# An antibody Fv against an immunity 53 family protein

The target, an immunity 53 family protein from Cytophagales (possibly one domain of it): MNDQDTKNINILQWLQEWYQSQCNGDWEHQYGISINTLDNLGWDLKIDIYNTELEGLEIDYQVVEVNENDWYGFKADRYKYEAFGDPTKLETLIKKFKEIVESISISE

The starting Fv: VH: EVKLVESGGDLVKPGGSLKLSCAASGFLFDILAMSWVRQTPDKRLEWVATISADGSDTYYPDSVKGRFTISRDNAKNTLYLQIDSLKSEDTAIYFCARILGIYAMDYWGQGTSVTVSS VL: DIVMTQSPATLSVTPGDRVSLSCRASQTVSDNLHWYQQKSHESPRLLIKFVTKLLSGIPSRFSGSGSGSDFTLSINSVEPEDVGVYYCQNRDDNGYTFGGGTKLEIK

Computed backbone of the complex, before any changes:
């Protein structure tokens, strides 16, 4: 098992746990996570952050681009994290969200 | 673990200058705006400077504008405050603070003490 | 410029009491109203963001309410560790404005 296979299992499990932690009988009926493919090739990841620990997050759109076939971008406002990437970037978009969540979290 | 550690506070005479530093770790420094907030001896809190995540925009209240300069070095994860033309009313504990988006200071350092005395 | 006025200046209570701390803005503000706690010899700590939303790790005895220009921080059963100064803060186009604080003490 290589590091990439381990990361894939861990990142999906992490996202599932994050989603579960937001579920309080109310949030999950109005908000959520969507993963869509783009007509012009790629991924569109949207995660609602309103009424979560991340509410109030303001990140101007940032792009990480090596070339026209190797890119992703992300942004956030008070209400939503949104990320886009080429067809190979779904895991990267989720990993970036995890990095942001862990960066904002203040543990005792 | 988020950490903000201020340094550079000192006893200075009126008209003097100081440069405060804040070393940041445990979070993505370059995606968040940063701020300096001071606490005067009467325990009041006063915002004194904010800088955007990439350093391109700076903001100050009128009380310090022209005398205070906030800057950041994202390669070193360090925030700075240059304080010029110091006045007795600048006596305070200066806190480095992380800003949640543009709204609130969600993590504060321990502060560095500046005393302006003739 | 907006002014944030907190009352009372000092509040002396017995453990177990329910208390309310007032924050009044000089003009109507949005929900961009936040509360901080500062214990003796410590830095301020953000307790509540956007009027009502407790930060992770903050005890559920704390709650926030209000709208317009009148806001309240409530502690439904004060504990000795709650001693400190509580500040409200608004963010507007002119910057960040803190209230003068309410000192909470036991006795």
């Amino acid at each position: 098992m290589n590091d990439q296979d381990t990361k894939n299992i861990n990142i999906l499990q992490w996202l599932q746990e994050w989603y579960q932690s937001q579920c309080n009988g109310d949030w999950e009926h109005q908000y959520g996570i969507s993963i869509n493919t783009l007509d012009n090739l790629g991924w569109d990841l949207k995660i609602d952050i309103y009424n979560t620990e991340l509410e109030g997050l303001e990140i101007d759109y940032q792009v990480v681009e090596v070339n026209e076939n190797d890119w992703y971008g992300f942004k956030a406002d008070r209400y939503k994290y949104e990320a886009f990437g080429d067809p190979t970037k779904l895991e990267t978009l989720i990993k970036k969200f995890k990095e942001i969540v862990e960066s904002i979290s203040i543990s005792e | 673990e988020v950490k903000l550690v201020e340094s550079g506070g000192d006893l200075v005479k009126p008209g003097g200058s100081l440069k405060l530093s804040c070393a940041a770790s445990g979070f993505l420094f370059d995606i968040l705006a940063m701020s300096w907030v001071r606490q005067t001896p009467d325990k009041r809190l006063e915002w004194v400077a904010t800088i955007s995540a990439d350093g391109s925009d700076t903001y100050y209240p009128d009380s310090v504008k022209g005398r205070f300069t906030i800057s950041r070095d994202n390669a070193k994860n360090t925030l700075y405050l240059q304080i010029d033309s110091l006045k007795s009313e600048d006596t305070a504990i200066y806190f480095c603070a992380r800003i949640l988006g543009i709204y609130a200071m969600d993590y504060w350092g321990q502060g560095t003490s500046v005393t302006v005395s003739s | 410029d907006i002014v944030m006025t907190q009352s009372p200046a000092t509040l002396s209570v017995t453990p177990g009491d329910r208390v309310s701390l007032s924050c009044r803005a000089s003009q109507t503000v949005s929900d961009n109203l936040h509360w901080y706690q500062q214990k003796s010899h410590e830095s301020p700590r953000l307790l509540i963001k956007f009027v009502t939303k407790l930060l992770s790790g903050i005890p559920s005895r704390f709650s926030g309410s209000g709208s317009g220009s009148d806001f309240t921080l409530s502690i439904n059963s004060v504990e000795p560790e709650d001693v400190g100064v509580y500040y409200c803060q608004n963010r507007d186009d002119n910057g960040y404005t803190f209230g003068g604080g309410t000192k909470l003490e036991i006795k």

Numbering runs sequentially along each chain and follows no antibody scheme. No binding measurements enter this account; every structure and effect is a prediction.

## The site

The site had two main parts. One was a target helix carrying E99, I100, S103 and I104, followed by I106, which faced CDR-H1 and the base of CDR-H3. The other was an acidic target loop, Y50 to I59, with R78 nearby, which faced the tip of CDR-H3 and the light chain.

Each mutant was built on the best design so far, called the reference, and compared with it. The starting Fv was the first reference.

## CDR-H1 and the contact with target R78

The predicted consequence of heavy I31→N / light D31→Y was greatly weakened binding. Heavy I31 had packed against target I59, and light D31 had formed a salt bridge with target R78. Asparagine is a poor partner for a hydrocarbon side chain, and tyrosine has no negative charge. The mutant gave no reliable pose, so either loss could have been responsible.

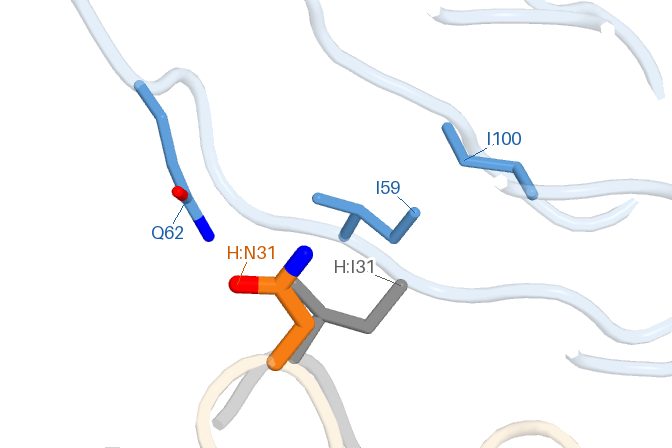
Heavy I31→N overlaid on the reference pose near target I59, Q62 and I100, with the old side chain gray, the new one orange and target residues blue. The close-ups each come from a single predicted structure, whose polar contacts are dashed; a bond that most other predictions lack is treated as absent in the text.

Let's talk about heavy L32→F / heavy A33→R, which left predicted binding about the same. Heavy L32 had touched target I104, and the larger ring reached S103 as well. Heavy A33 had no stable contact, whereas arginine formed a salt bridge with target D60 and a hydrogen bond to the E58 backbone. Elsewhere, heavy G101 gained a backbone hydrogen bond with target L57, and light S56 settled against target E53.

However, heavy L28 lost its packing on target S103, heavy R98 its bond to the target I104 backbone, and heavy Y107 its contact with target I106. Gains along the loop apparently offset losses around the helix, and the reference stayed.

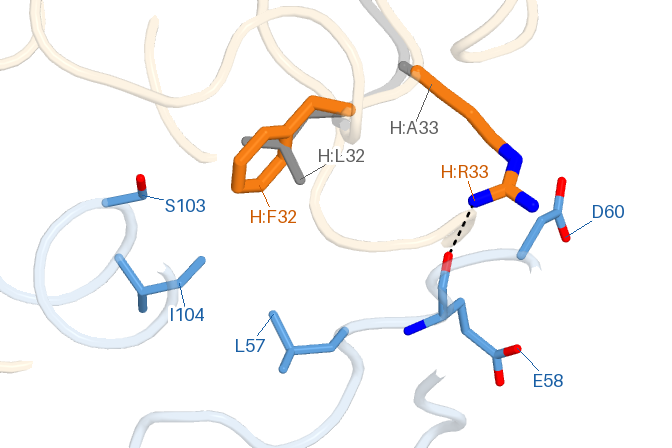
Heavy L32→F / heavy A33→R with target L57, E58, D60, S103 and I104.

If tested, heavy Y107→M / light D31→Y would be expected to fall far behind the reference. Heavy Y107 had rested on target I106, and flexible methionine may not have replaced that flat surface. The charge facing target R78 was also removed again. The complex could not be modelled with confidence, leaving the two effects unresolved.

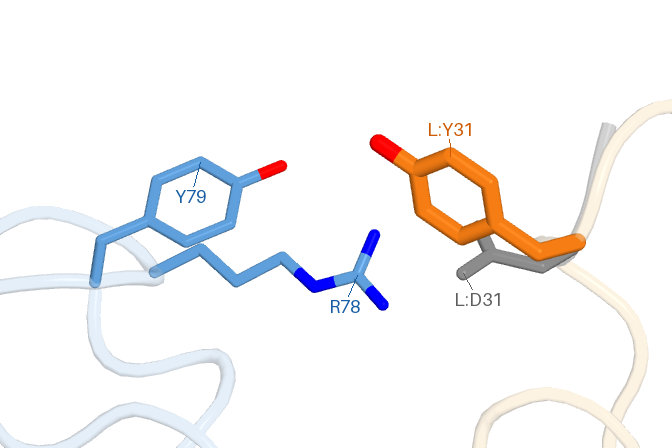
Light D31→Y overlaid on the reference pose beside target R78 and Y79.

For the heavy F27→L / heavy I31→F mutant, predicted binding strength shrank sharply. Heavy F27 had lain against target S103, and heavy I31 against target I59. Both positions stayed hydrophobic, yet no dependable pose emerged. This suggested that shape mattered too, with leucine perhaps too small or phenylalanine too bulky.

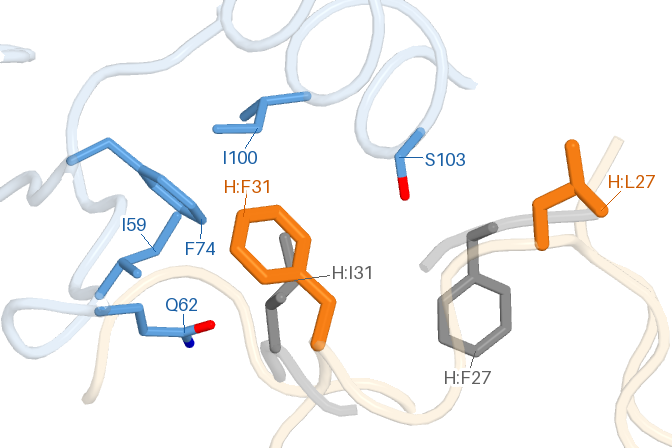
Heavy F27→L / heavy I31→F overlaid on the reference pose with target I59, Q62, F74, I100 and S103.

The computed consequence of heavy D54→S / light D31→N was much weaker binding, with no trustworthy pose. Heavy D54, in CDR-H2, had made no lasting target contact. At light 31, asparagine kept the size of aspartate but not its charge, so the salt bridge to target R78 was the likelier loss. Every mutant lacking light D31 had fared badly, although each carried a second substitution.

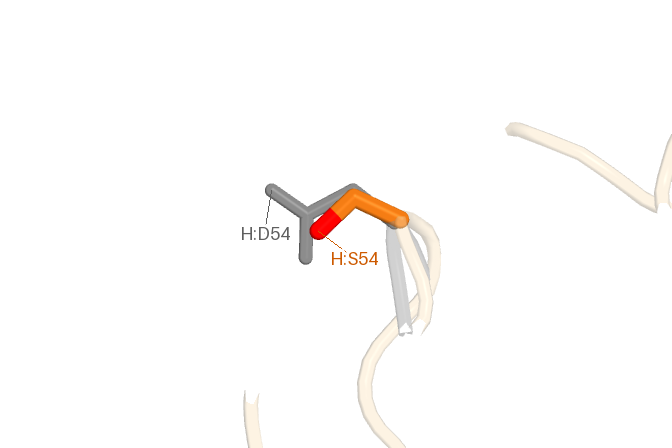
Heavy D54→S overlaid on the reference pose, with no target residue close enough to be drawn.

## CDR-L2 and the heavy-chain contacts with the helix and loop

Next, consider heavy L28→Y / light S56→F, which was predicted to hurt binding badly. Heavy L28 had nestled against target E99, I100 and S103, with its backbone hydrogen-bonded to S103. Light S56 had only grazed target E53. The model could not place the mutant reliably. Tyrosine may have crowded the helix, while phenylalanine offered little to a carboxylate.

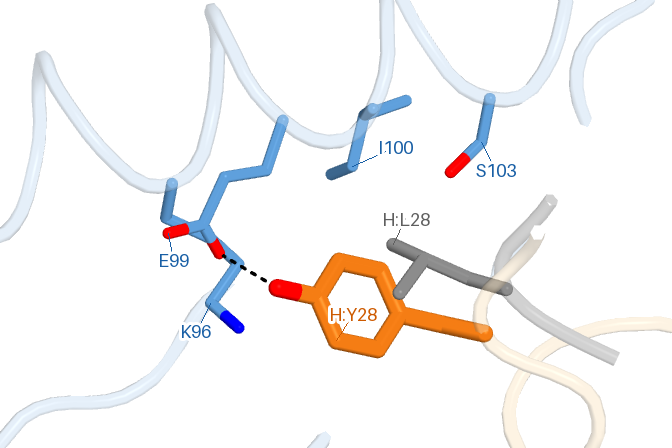
Heavy L28→Y with target K96, E99, I100 and S103.

In a test, heavy R98→L / heavy G101→A should come out far behind the reference, according to the prediction. Heavy R98 had packed on target I104 and donated hydrogen bonds to the backbone of S103 and I104, bonds that a leucine side chain cannot make. Heavy G101 had paired backbone to backbone with target G56, an approach so close that even a methyl group might obstruct it. No convincing pose was found to distinguish these explanations.

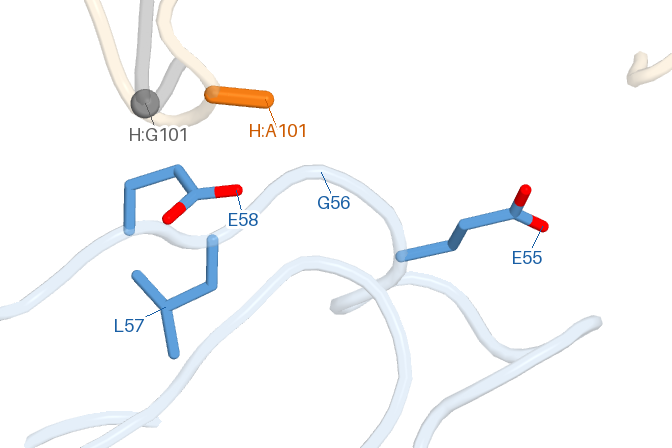
Heavy G101→A overlaid on the reference pose with target E55, G56, L57 and E58.

For heavy L100→G / light K53→F, modelled binding strength dropped steeply and the pose became uncertain. Heavy L100 had covered target G56, and glycine left no side chain to do so. Light K53 had hydrogen-bonded to target N51 and had both packed and formed a salt bridge with target E55. Phenylalanine removed an unfavorable charge near target R78, but that relief apparently could not make up for the losses.

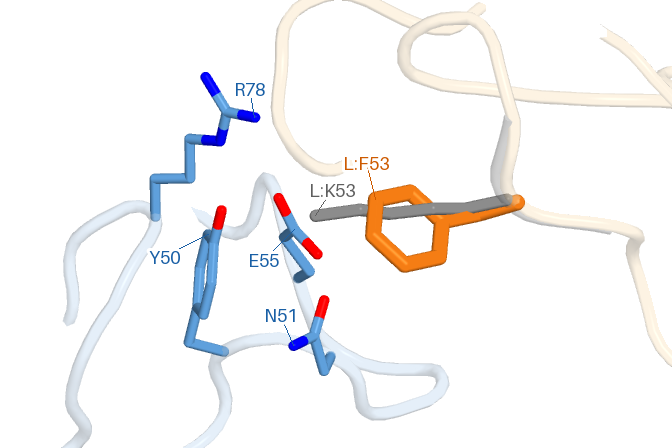
Light K53→F overlaid on the reference pose with target Y50, N51, E55 and R78.

The predicted consequence of heavy L28→V / light S56→D was a large loss of binding, again without a reliable pose. Valine is shorter than leucine and may not have spanned target E99, I100 and S103. Aspartate placed a negative charge near target E53, where repulsion was plausible. Both a larger and a smaller residue had now fared poorly at heavy 28, but always alongside a substitution at light 56.

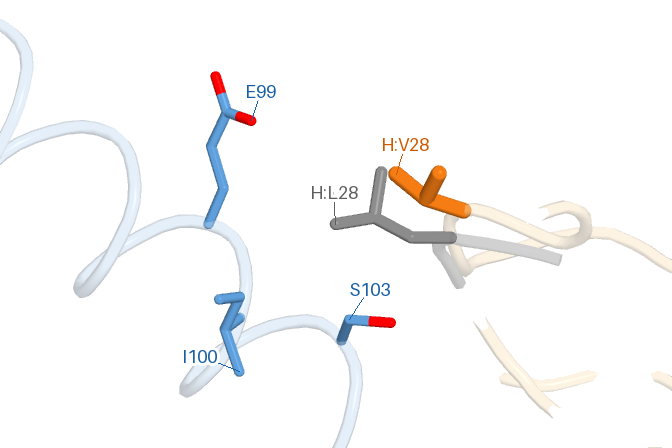
Heavy L28→V overlaid on the reference pose with target E99, I100 and S103.

Let's turn to heavy L32→F / light S56→K, which was predicted to help binding and became the reference. As before, phenylalanine extended the contact from target I104 to S103. Lysine, like serine, only brushed target E53, although its charge suited that acidic loop. Heavy Y103 gained packing on target R78, while heavy R98 lost its bond to the target I104 backbone. Heavy L32→F had given no net gain alongside heavy A33→R, so the partner substitution mattered, but neither change here could claim sole credit.

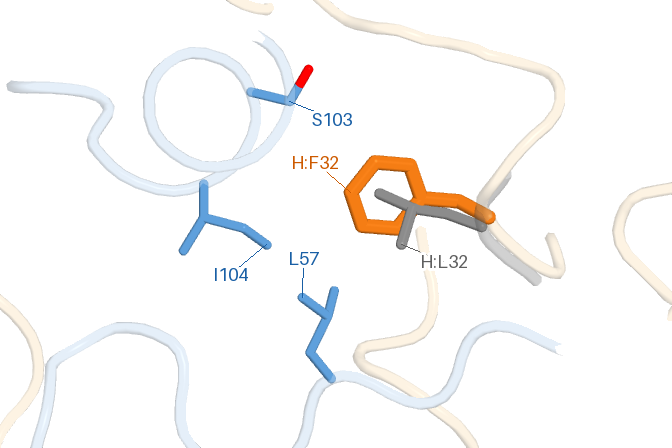
Heavy L32→F with target L57, S103 and I104.

If heavy R98→E / light K56→S were tested, it would be expected to trail the new reference by a wide margin. Heavy R98 had still bonded to the target S103 backbone, whereas glutamate made no steady contact. The restored light serine packed and hydrogen-bonded with target E53, which lysine had scarcely reached. Heavy L100 gained packing on target I104, but heavy Y103 lost its hold on target E58.

Serine at light 56 had been tolerated earlier, so heavy R98→E was the likelier cause. Glutamate cannot donate hydrogen bonds to backbone carbonyls, and it added negative charge opposite an acidic target.

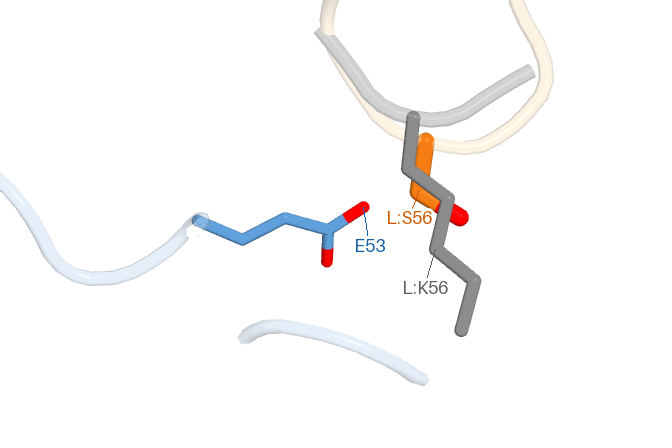
Light K56→S beside target E53.

## The tip of CDR-H3 and its neighbors

For the heavy I31→Y / heavy G101→R mutant, computed binding strength fell heavily, and no credible pose remained. In the reference, heavy I31 touched target I59 and I100, and heavy G101 kept its backbone bond with target G56. Asparagine, phenylalanine and tyrosine at heavy 31 had all appeared in poor mutants, consistent with a need for a compact aliphatic group. Arginine may also have blocked the backbone pairing.

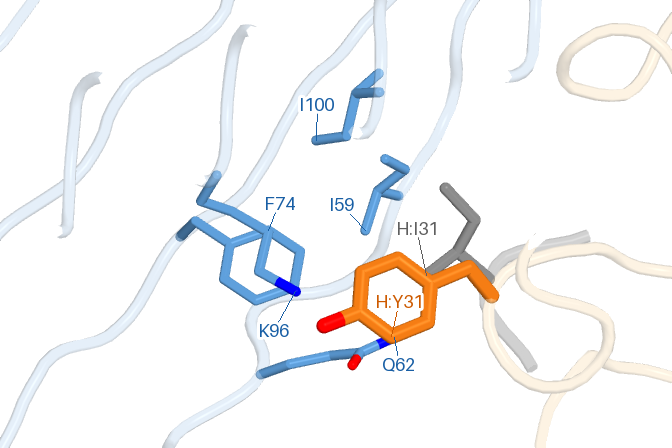
Heavy I31→Y overlaid on the reference pose with target I59, Q62, F74, K96 and I100.

The expected consequence of heavy L100→N / heavy G101→K was severely weakened binding. Both original residues had met target G56, leucine by packing and glycine through its backbone, and the mutant could not be positioned with confidence. Asparagine gave up hydrophobic surface, while lysine added bulk. Alanine, arginine and lysine at heavy 101 had all accompanied large losses, suggesting little room for any side chain.

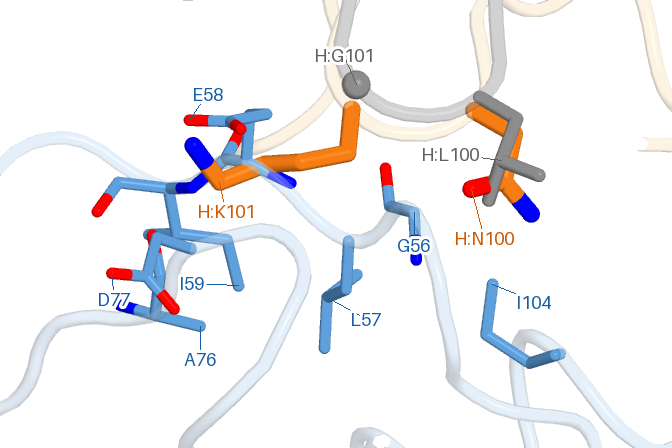
Heavy L100→N / heavy G101→K overlaid on the reference pose with target G56, L57, E58, I59, A76, D77 and I104.

Now consider heavy I99→N / heavy I102→T, which helped predicted binding and became the reference. Heavy I102 had hardly touched target E58. Threonine packed against it and hydrogen-bonded to it through both backbone and side chain. Threonine keeps isoleucine's branching but adds a hydroxyl suited to a carboxylate, making it the plausible source of the gain. Neither residue at heavy 99 made a stable target contact, so contacts could not reveal that substitution's share.

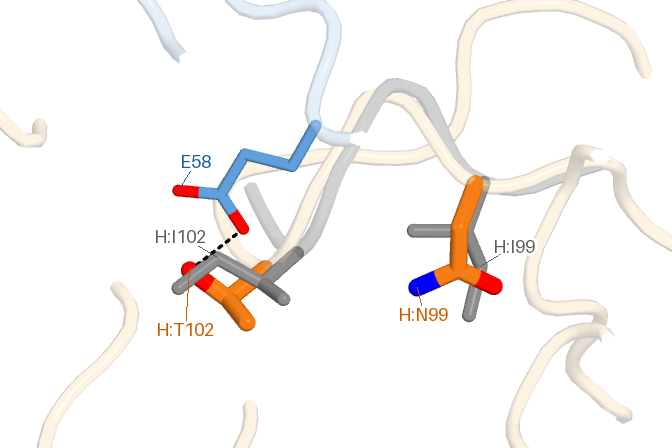
Heavy I99→N / heavy I102→T with target E58.

If tested, heavy L100→M / heavy A104→F should come out ahead, by prediction, and it was adopted as the reference. Heavy L100 had packed only on target G56, whereas methionine reached L54, G56, L57 and I104. Its longer, unbranched chain apparently fitted between loop and helix, offering nonpolar surface that glycine and asparagine could not. Heavy A104 had made no steady contact, and phenylalanine merely skimmed target E55, though it may have helped indirectly.

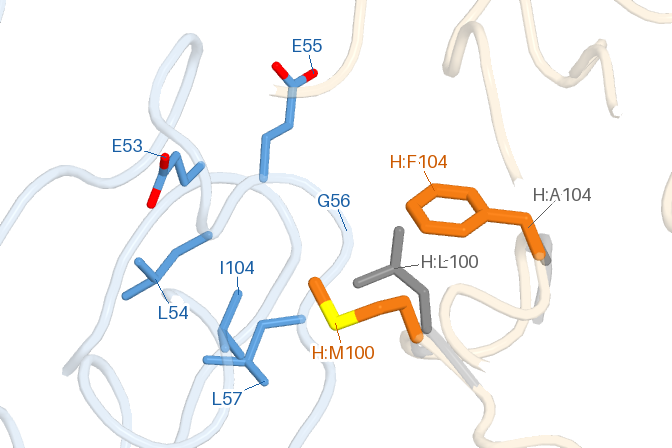
Heavy L100→M / heavy A104→F with target E53, L54, E55, G56, L57 and I104.

## The whole interface

The best design carried heavy L32→F / I99→N / L100→M / I102→T / A104→F and light S56→K. It was predicted to bind far better than the starting Fv, with a confidently modelled interface. In that model, light K56 formed a salt bridge with target E53, and heavy V2 joined heavy Y107 against target I106.

Its sequence: VH: EVKLVESGGDLVKPGGSLKLSCAASGFLFDIFAMSWVRQTPDKRLEWVATISADGSDTYYPDSVKGRFTISRDNAKNTLYLQIDSLKSEDTAIYFCARNMGTYFMDYWGQGTSVTVSS VL: DIVMTQSPATLSVTPGDRVSLSCRASQTVSDNLHWYQQKSHESPRLLIKFVTKLLKGIPSRFSGSGSGSDFTLSINSVEPEDVGVYYCQNRDDNGYTFGGGTKLEIK

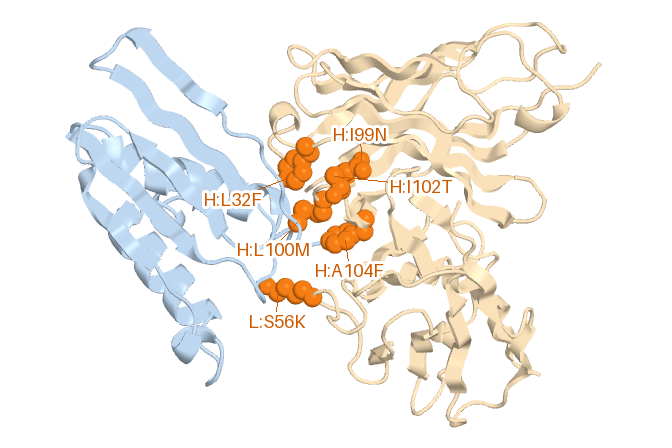
The final complex, with the target pale blue, the binder pale orange and side chains that differ from the start as orange spheres.

Because substitutions came in pairs, the preferences at single positions remain inferences. Along the target helix and neighboring I59, the predictions favored closely fitted hydrophobic residues, namely heavy F27, L28, I31 and F32, with heavy R98 donating a hydrogen bond to the S103 backbone. Along the target loop, they favored a long, flexible nonpolar side chain at heavy 100, glycine at heavy 101 for backbone pairing with G56, and hydroxyl groups at heavy 102 and 103 for E58. On the light chain, they favored F50 for packing, lysines at 49, 53 and 56 facing target E53 and E55, and aspartate at 31 opposite target R78.

The predictions argued against any side chain at heavy 101, aromatic bulk at heavy 28 or 31, a small or polar residue at heavy 100, and giving up the charges of heavy R98, light D31 or light K53.